Designing an antibody Fv against a plasmid stabilization system protein

The target is a plasmid stabilization system protein: MTFKVRFTTEASNDLVRLYEFAANNDPQAADRAFNTIDNAWRVLEEFPFSCRKAEGGDPFIRELVIPFGASGYVALFEIEGESTVTILAVRHQLEDDYH

The starting Fv, with heavy chain (HC) and light chain (LC) each numbered sequentially, is: VH: QVQLVQSGAEVKKPGSSVKVSCKASGGSSSLLGISWVRQAPGQGLEYLGWIKADRGTTKYNEKFKGRVTITADKSTSTAYMELSSLRSEDTAVYYCARNAMSFLPILAFVYWGQGTMVTVSS VL: DVVMTQSPLSLPVTLGQPASISCRSSQSLKDSNGFNLLYWFQQRPGQSPRRLIYKVSERYSGVPDRFSGSGSGTDFTLKISRVEAEDVGVYYCMQDTDDSLTFGQGTKLEIK

Co-folded model of the target and the binder:
């Protein structure tokens, strides 16, 4: 069984913001980072319940940790039924919270 | 730095096929999402389709459904677009463009190839 | 299919003056969250296209602030506040609300 991964508007905006920031600093590193992020979505297609639970106690709200270099990214997502994962927000690990 | 390098110009006869290649180099060598667009001389851009290279999933502009085939070879970091049953109106420059992420068109067309001129004439 | 219609198709402007390009869609470009999935591209002579604007009004990195976008629903505008020589080229709107991305016909901007 595989899950379909989709994105909220907030998560899509987060990804544009993160890409533009990384690309402005180092375009080649940004490309590598986003290749890493894109590959990480495959974990959610196969094993969304293997990811850690987010704060708040809802077992269907989880975080995917995406290491890259000395830091990385975190995606907040919701598991919906038996077929869908929705990415709710994405942040850099050094950010204090989701935007 | 990331580059998309396309195969050279082609001259084709009506009724034949053309296969244009697009090789990714620099940065990430992944072809996570590759879009194809064409531009006839003196005319605007026309979307052909898209491939998610890691899964082989494709989407085509319905106008070209049945004539266009988009494929990828991850081992060589190369995408291909094949257009069959060529007509004179298929004369155009064909571009590939790489997306930063395969699931989000908002991050589409980040890097463009140099274009490949395909001329269809008798 | 969503049809994208640009006007004018040819836009001669005097250097330093403003320019305005219209783009109309055959149906609303709003997604379920109210965002319009409308993009602008620039193609300078002899070059591949490049991204200018996403979501109607948001500039991509490296795009000068003299470029601005506006509009909603089916009616959208790209403005260049003061045209510079390097702005010569063809401008395309694009929509992304169906499974098949579609472009407008293009507007050729020239210095007169």
């Amino acid at each position: 069984m595989t899950f379909k991964v989709r994105f909220t508007t907030e998560a899509s905006n987060d990804l544009v913001r993160l890409y533009e920031f990384a690309a402005n600093n180092d375009p080649q590193a940004a490309d590598r980072a986003f290749n890493t992020i894109d590959n990480a979505w495959r974990v959610l297609e196969e094993f969304p319940f293997s990811c850690r639970k987010a704060e708040g106690g809802d077992p269907f709200i989880r975080e995917l940790v995406i290491p890259f270099g000395a830091s990385g990214y975190v995606a907040l997502f919701e598991i919906e039924g038996e077929s869908t994962v929705t990415i709710l927000a994405v942040r850099h690990q050094l950010e204090d919270d989701y935007h | 730095q990331v580059q998309l390098v396309q195969s050279g110009a082609e001259v084709k006869k009506p009724g034949s096929s053309v296969k244009v290649s697009c090789k990714a180099s620099g940065g990430s060598s992944s072809l996570l999402g590759i879009s194809w667009v064409r531009q006839a001389p003196g005319q605007g851009l026309e979307y052909l389709g898209w491939i998610k290279a890691d899964r082989g999933t494709t989407k085509y502009n319905e106008k070209f459904k049945g004539r266009v085939t988009i494929t990828a070879d991850k081992s060589t970091s190369t995408a291909y677009m094949e257009l069959s049953s060529l007509r004179s109106e298929d004369t155009a420059v064909y571009y590939c463009a790489r997306n930063a992420m395969s699931f989000l068109p908002i991050l589409a067309f980040v890097y463009w190839g140099q274009g490949t001129m395909v001329t269809v004439s008798s | 299919d969503v049809v994208m219609t640009q006007s004018p198709l040819s836009l001669p402007v005097t250097l330093g003056q403003p320019a305005s390009i219209s783009c109309r869609s055959s149906q609303s470009l709003k997604d379920s969250n109210g965002f319009n999935l409308l993009y602008w591209f620039q193609q300078r002579p002899g070059q591949s296209p490049r991204r200018l604007i996403y979501k109607v009004s948001e500039r991509y990195s490296g795009v000068p602030d003299r470029f601005s976008g506006s509009g909603s629903g089916t009616d959208f505008t790209l403005k260049i506040s003061r045209v510079e020589a390097e702005d010569v080229g063809v401008y395309y709107c694009m929509q992304d609300t169906d499974d098949s991305l579609t472009f407008g016909q293009g507007t050729k901007l020239e210095i007169k």

All structures and effects on binding described here come from a prediction model, not from experiments.

What happens with HC L32R/V110Y? Predicted binding is improved, and this design becomes the parent for the next round. HC L32 lies against target N35 and D38, whereas arginine keeps N35 and reaches target D31 with a salt bridge and a hydrogen bond to its backbone. HC Y110 retains the valine's contact with target Y19 and adds a hydrogen bond to E20. Each replacement gives an acidic residue a partner, so either could account for the gain.

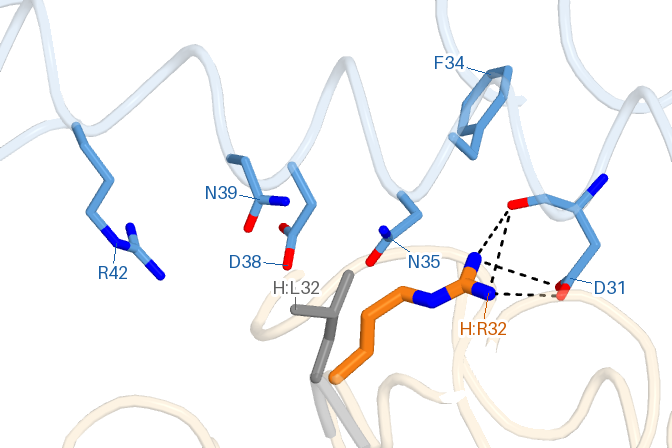
HC L32R near target D31, N35 and D38, with the old side chain in gray, the new one in orange and target residues in blue. These views use one predicted model apiece and draw its polar contacts as dashes; the description keeps to bonds found in a majority of the models.

How does HC G27A/S28R fare? It is predicted to bind more weakly, so the parent stays. In CDR-H1, HC S28 hydrogen bonds to target D31 through both backbone and side chain. Arginine loses those bonds and puts a positive charge beside target R32, a likely source of repulsion. HC position 27 only grazes the target as either glycine or alanine.

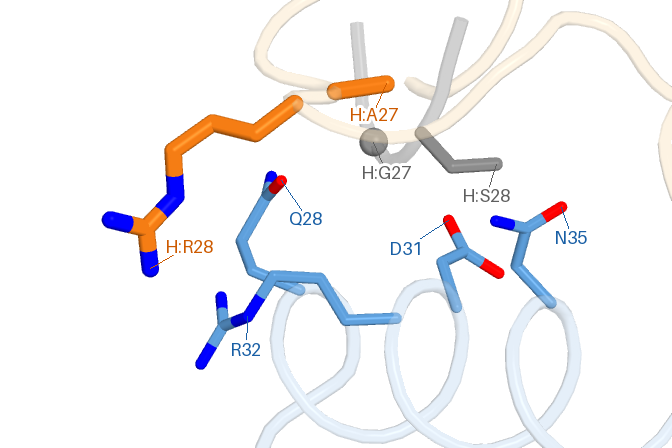
HC G27A/S28R beside target Q28, D31, R32 and N35.

What about HC G27H/F103H/L104I with LC Y60N? Predicted binding is sharply reduced. In the parent, HC F103 and L104 of CDR-H3 cover target F7, W41 and S12, while HC G27 and LC Y60 make only glancing contact. The more polar histidine at HC 103 may suit that aromatic patch poorly, but the variant cannot be placed reliably on the target, so the cause stays open.

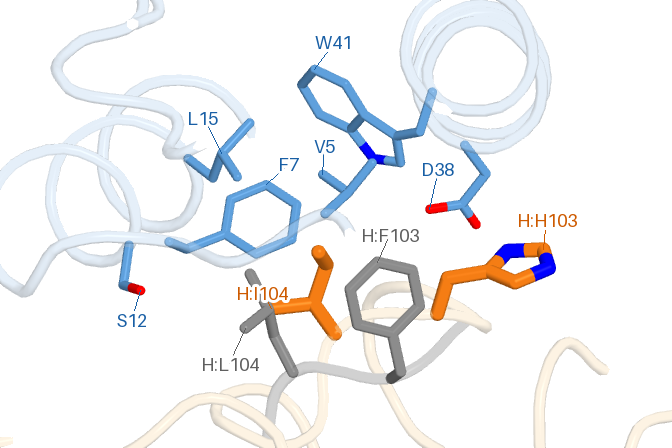
HC F103H/L104I with target F7, S12 and W41.

What comes of HC M101H/L107M with LC Y54E/S61T? The set is predicted to destabilize the complex greatly. The parent's HC M101 sits among target F7, L15, F34 and W41, HC L107 and LC Y54 rest on target V16, and the LC S61 backbone bonds to target E20. Histidine and glutamate plausibly bring too much polarity to the hydrophobic surface, although no dependable model of the complex emerges to confirm it.

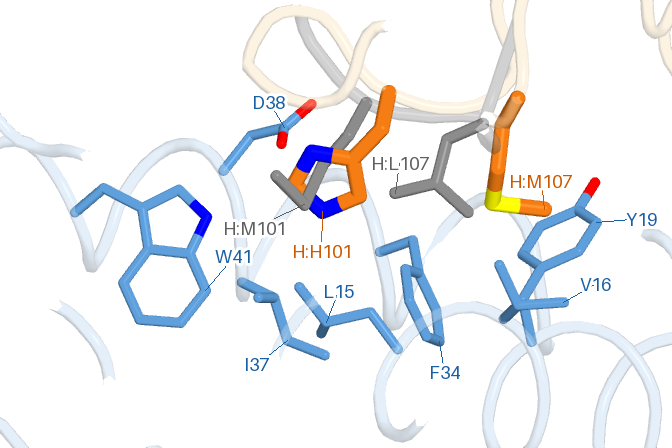
HC M101H/L107M with target L15, V16, F34 and W41.

Where does HC A100L/F103Y/L104G with LC N36T lead? This variant is predicted to bind more tightly and is the new parent. HC Y103 keeps a ring against target F7 and W41 while adding contact with V5 and a hydrogen bond to E45. HC L100 meets target Y19, as the alanine does. HC G104 gives up the leucine's contacts with target F7 and S12, and LC position 36 has no lasting contact before or after. The added hydroxyl is an appealing explanation, but the four replacements cannot be separated.

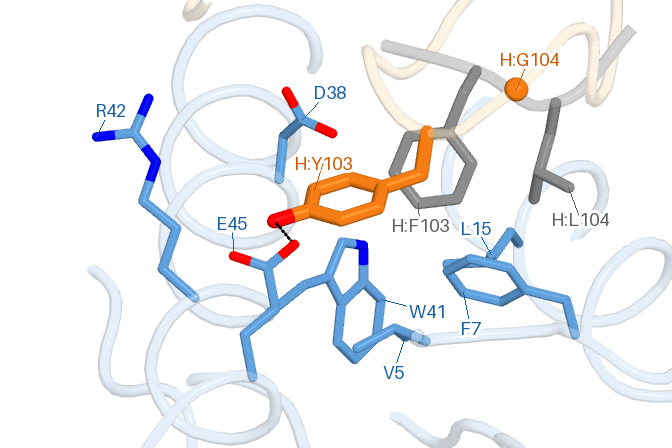
HC F103Y/L104G among target V5, F7, W41 and E45.

What does HC Y110V do alongside LC N33L? Predicted binding is reduced. The restored valine still touches target Y19 but cannot hydrogen bond to E20. LC position 33 goes from brushing target F7 to resting on R6, which apparently does not compensate. Together with the first round, this suggests that the tyrosine's bond is useful.

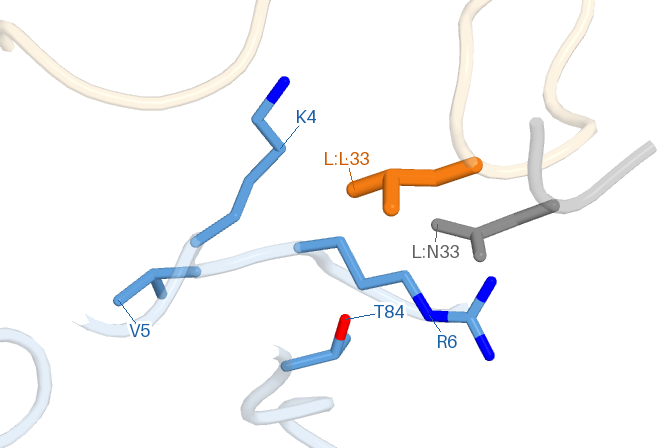
LC N33L near target K4, V5 and R6, with the old binder laid onto the new pose.

How about HC S102V with LC Y60R? Predicted binding is essentially unchanged, and the parent is kept. Valine drops the serine's side-chain hydrogen bond to target D38 but preserves the backbone one, and LC position 60 remains at the fringe near target E20. Elsewhere, the HC G104 backbone gains a bond to target D38 as HC Y103 loses its bond to E45, so gains and losses may cancel.

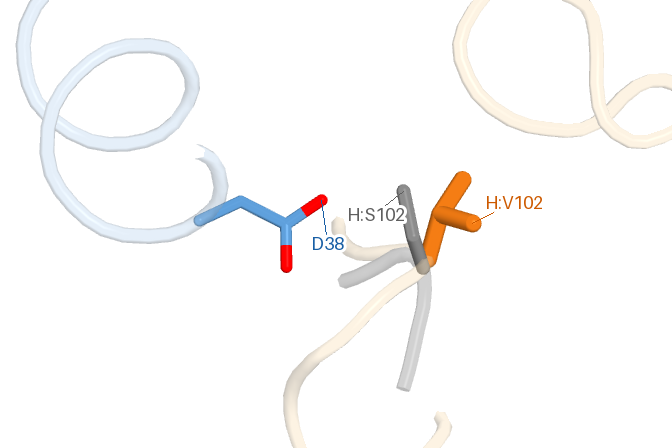
HC S102V next to target D38.

What is the effect of HC R98Y/Y110M? The Fv is predicted to bind far more weakly. HC R98 forms a salt bridge with target D31, while tyrosine there finds no stable contact. HC M110 stays on target Y19 but lacks the bond to E20. Two target carboxylates each lose a partner, which probably explains the size of the drop.

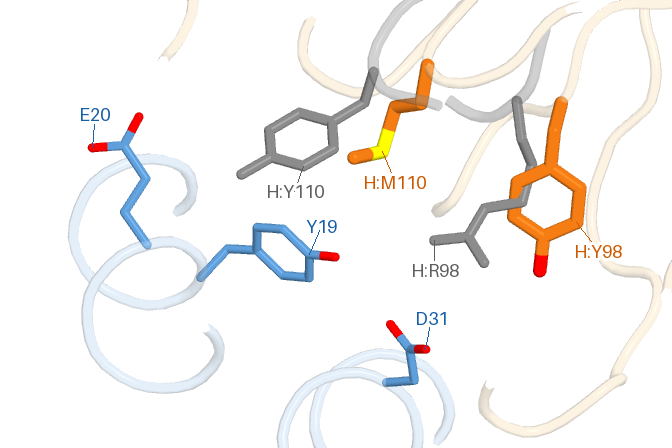
HC R98Y/Y110M with target Y19, E20 and D31.

And HC R32Y/S102E? This pair is predicted to destabilize the complex. HC Y32 hydrogen bonds to target N35 but gives up the arginine's salt bridge to D31. HC E102 keeps only the backbone bond to target D38. The missing charge pair is a reasonable suspect, though this round alone cannot clear the glutamate.

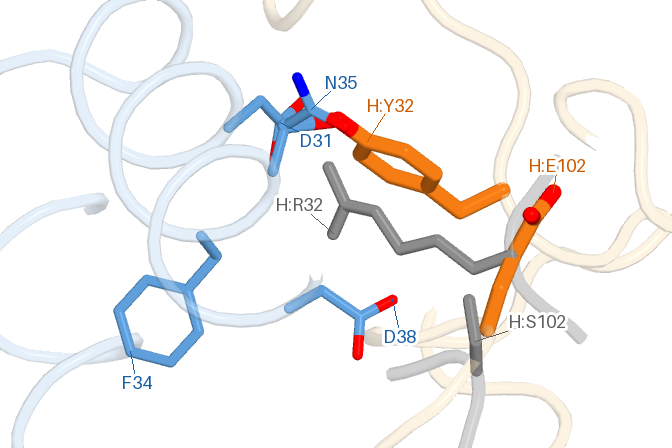
HC R32Y/S102E with target D31, N35 and D38.

What if HC S102E comes with LC Y60W instead? Predicted binding is improved, and both replacements pass into the parent. Where the CDR-L2 tyrosine only skims target V16 and E20, the larger tryptophan settles against both. HC E102 again holds target D38 through its backbone alone, and the HC G26 backbone takes over from HC G27 in bonding to target Q28. The tryptophan's extra packing seems the simplest explanation, although it is not tested alone.

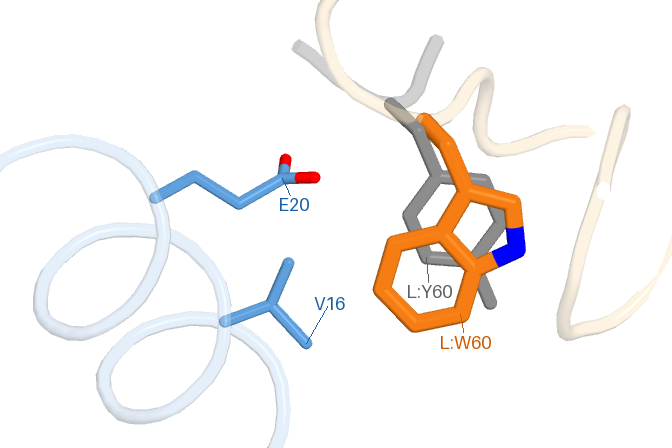
LC Y60W beside target V16 and E20.

How does the complex respond to HC S28H/Y110M? Predicted binding is reduced. HC H28 touches only target R32, losing the serine's backbone bond to D31 and contact with N35. HC M110 again keeps target Y19 but not the bond to E20. Both echo earlier rounds, suggesting that HC 28 suits a small residue and HC 110 a long hydrogen bond donor.

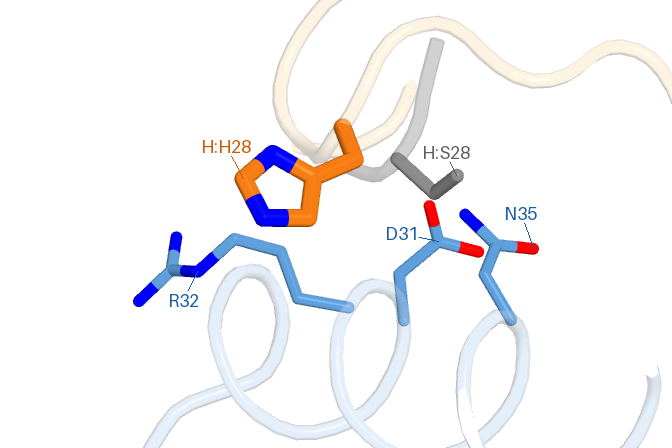
HC S28H near target D31, R32 and N35.

What follows from HC E102S/L107I? The variant is predicted to bind more weakly. Serine regains its side-chain bond to target D38, but isoleucine hardly reaches target V16, against which the leucine rests. Branching closer to the backbone may fit this spot less well, and a recovered hydrogen bond evidently does not guarantee a net gain.

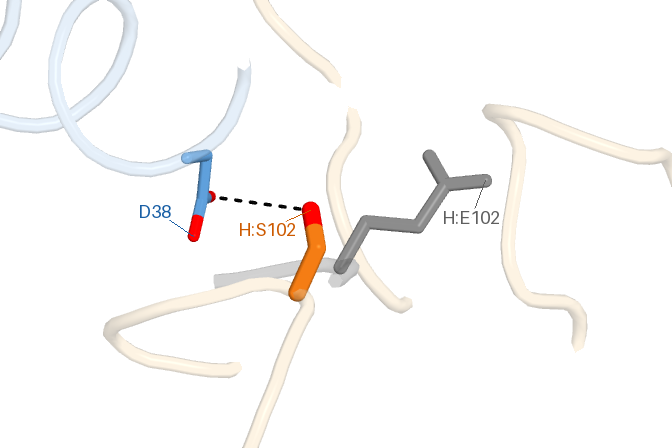
HC E102S next to target D38.

What about HC G26Y/M101V with LC F35V/W60F? Predicted binding is greatly reduced. HC V101 retains target D38 but loses the methionine's reach to L15, F34 and I37. LC V35 leaves target T8, T9 and S12, and LC F60 lets go of V16 and E20. HC Y26 trades a backbone bond to target Q28 for packing against P27 and Q28. Shrinking three hydrophobic side chains probably leaves too much surface uncovered, though their shares are unknown.

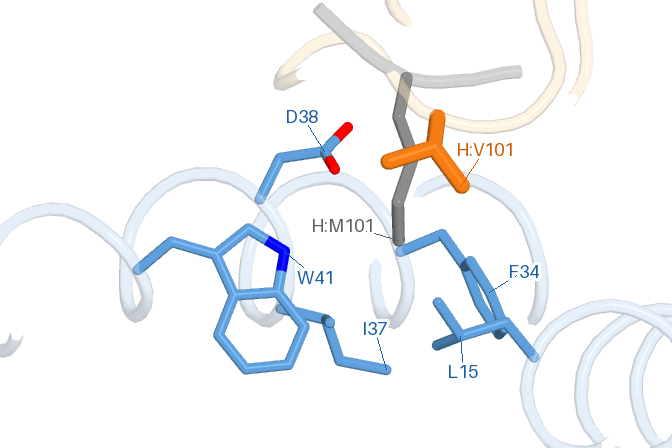
HC M101V with target L15, F34, I37 and D38.

How does HC M101D/Y103F turn out? It is predicted to destabilize the complex severely, and the Fv docks differently. HC D101 holds none of the methionine's contacts, while the ring at HC 103 moves from target D38, W41 and R42 to D31, F34 and N35. Burying a carboxylate among hydrophobic residues and beside target D38 would be costly, which may drive the shift.

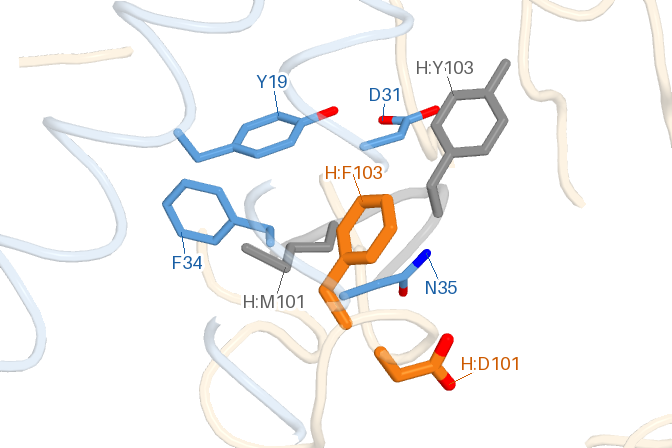
HC M101D/Y103F with target Y19, D31, F34 and N35, the old binder laid onto the new pose.

What does HC S30Q/P105Y bring? This design is predicted to bind much more weakly. The parent's HC P105 nestles against target F7, S12 and L15, whereas tyrosine makes no lasting contact. HC Q30 still touches target N35, but without the serine's hydrogen bond. Proline may both fill this spot and hold CDR-H3 in shape, consistent with the altered contacts of HC M101 and Y103.

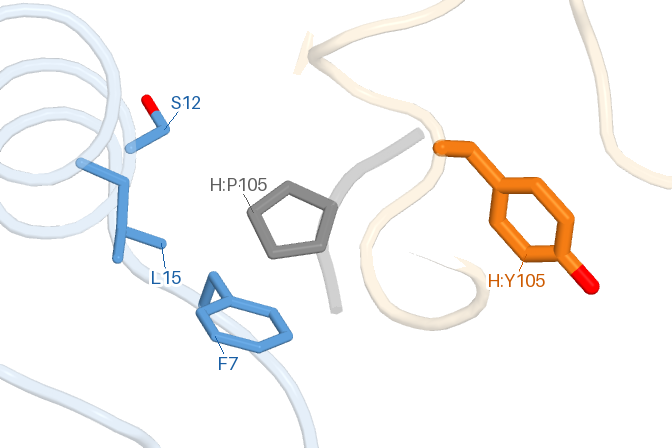
HC P105Y with target F7, S12 and L15.

What happens with HC R55Y/Y103V? Predicted binding is reduced, so the parent stands. In CDR-H2, HC Y55 exchanges a salt bridge with target E45 for a hydrogen bond and packing with R42. HC V103 keeps the backbone bond to target D38 and contact with W41, but no longer lies against D38 and R42. The lost charge pair, the smaller side chain or both could be responsible.

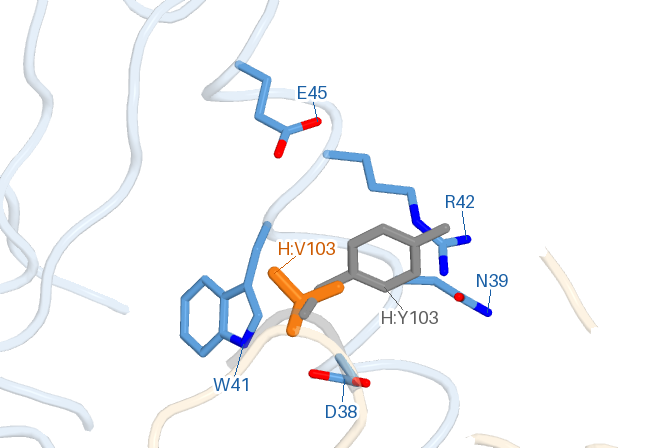
HC Y103V near target D38, W41, R42 and E45.

The best design carries HC L32R/A100L/S102E/F103Y/L104G/V110Y and LC N36T/Y60W. It is predicted to bind far more tightly than the starting Fv, with moderate confidence in the modelled interface.

Its sequence is: VH: QVQLVQSGAEVKKPGSSVKVSCKASGGSSSLRGISWVRQAPGQGLEYLGWIKADRGTTKYNEKFKGRVTITADKSTSTAYMELSSLRSEDTAVYYCARNLMEYGPILAFYYWGQGTMVTVSS VL: DVVMTQSPLSLPVTLGQPASISCRSSQSLKDSNGFTLLYWFQQRPGQSPRRLIYKVSERWSGVPDRFSGSGSGTDFTLKISRVEAEDVGVYYCMQDTDDSLTFGQGTKLEIK

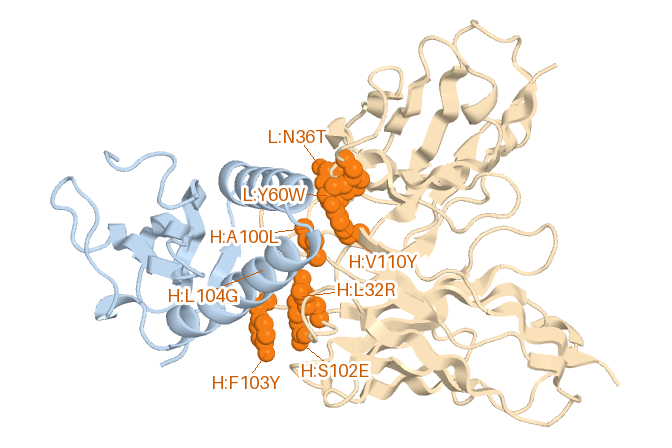
The final complex, with the target in pale blue, the binder in pale orange and side chains that differ from the start as orange spheres.

The predictions favor a binder that covers this target's hydrophobic surface and pairs with its charged residues, though every lesson here comes from combined replacements. For coverage, they favor a long nonpolar side chain at HC 101 against target L15, F34 and I37, proline at HC 105 by target F7, and leucine at HC 107 on target V16. Aromatic rings suit HC 103 by target W41, LC 35 by target T9, and LC 60, where tryptophan spans target V16 and E20.

Among polar contacts, they favor arginines at HC 32 and 98 for target D31, arginine at HC 55 for target E45, and tyrosine at HC 110 for target Y19 and E20. Small serines fit HC 28 and 30, beside target D31 and N35. HC 102 appears more tolerant, since its backbone bonds to target D38 with every side chain tried. The predictions argue against bulk or positive charge at HC 28, polar or short residues at HC 101, swapping out HC P105, and taking partners away from target D31 and E20.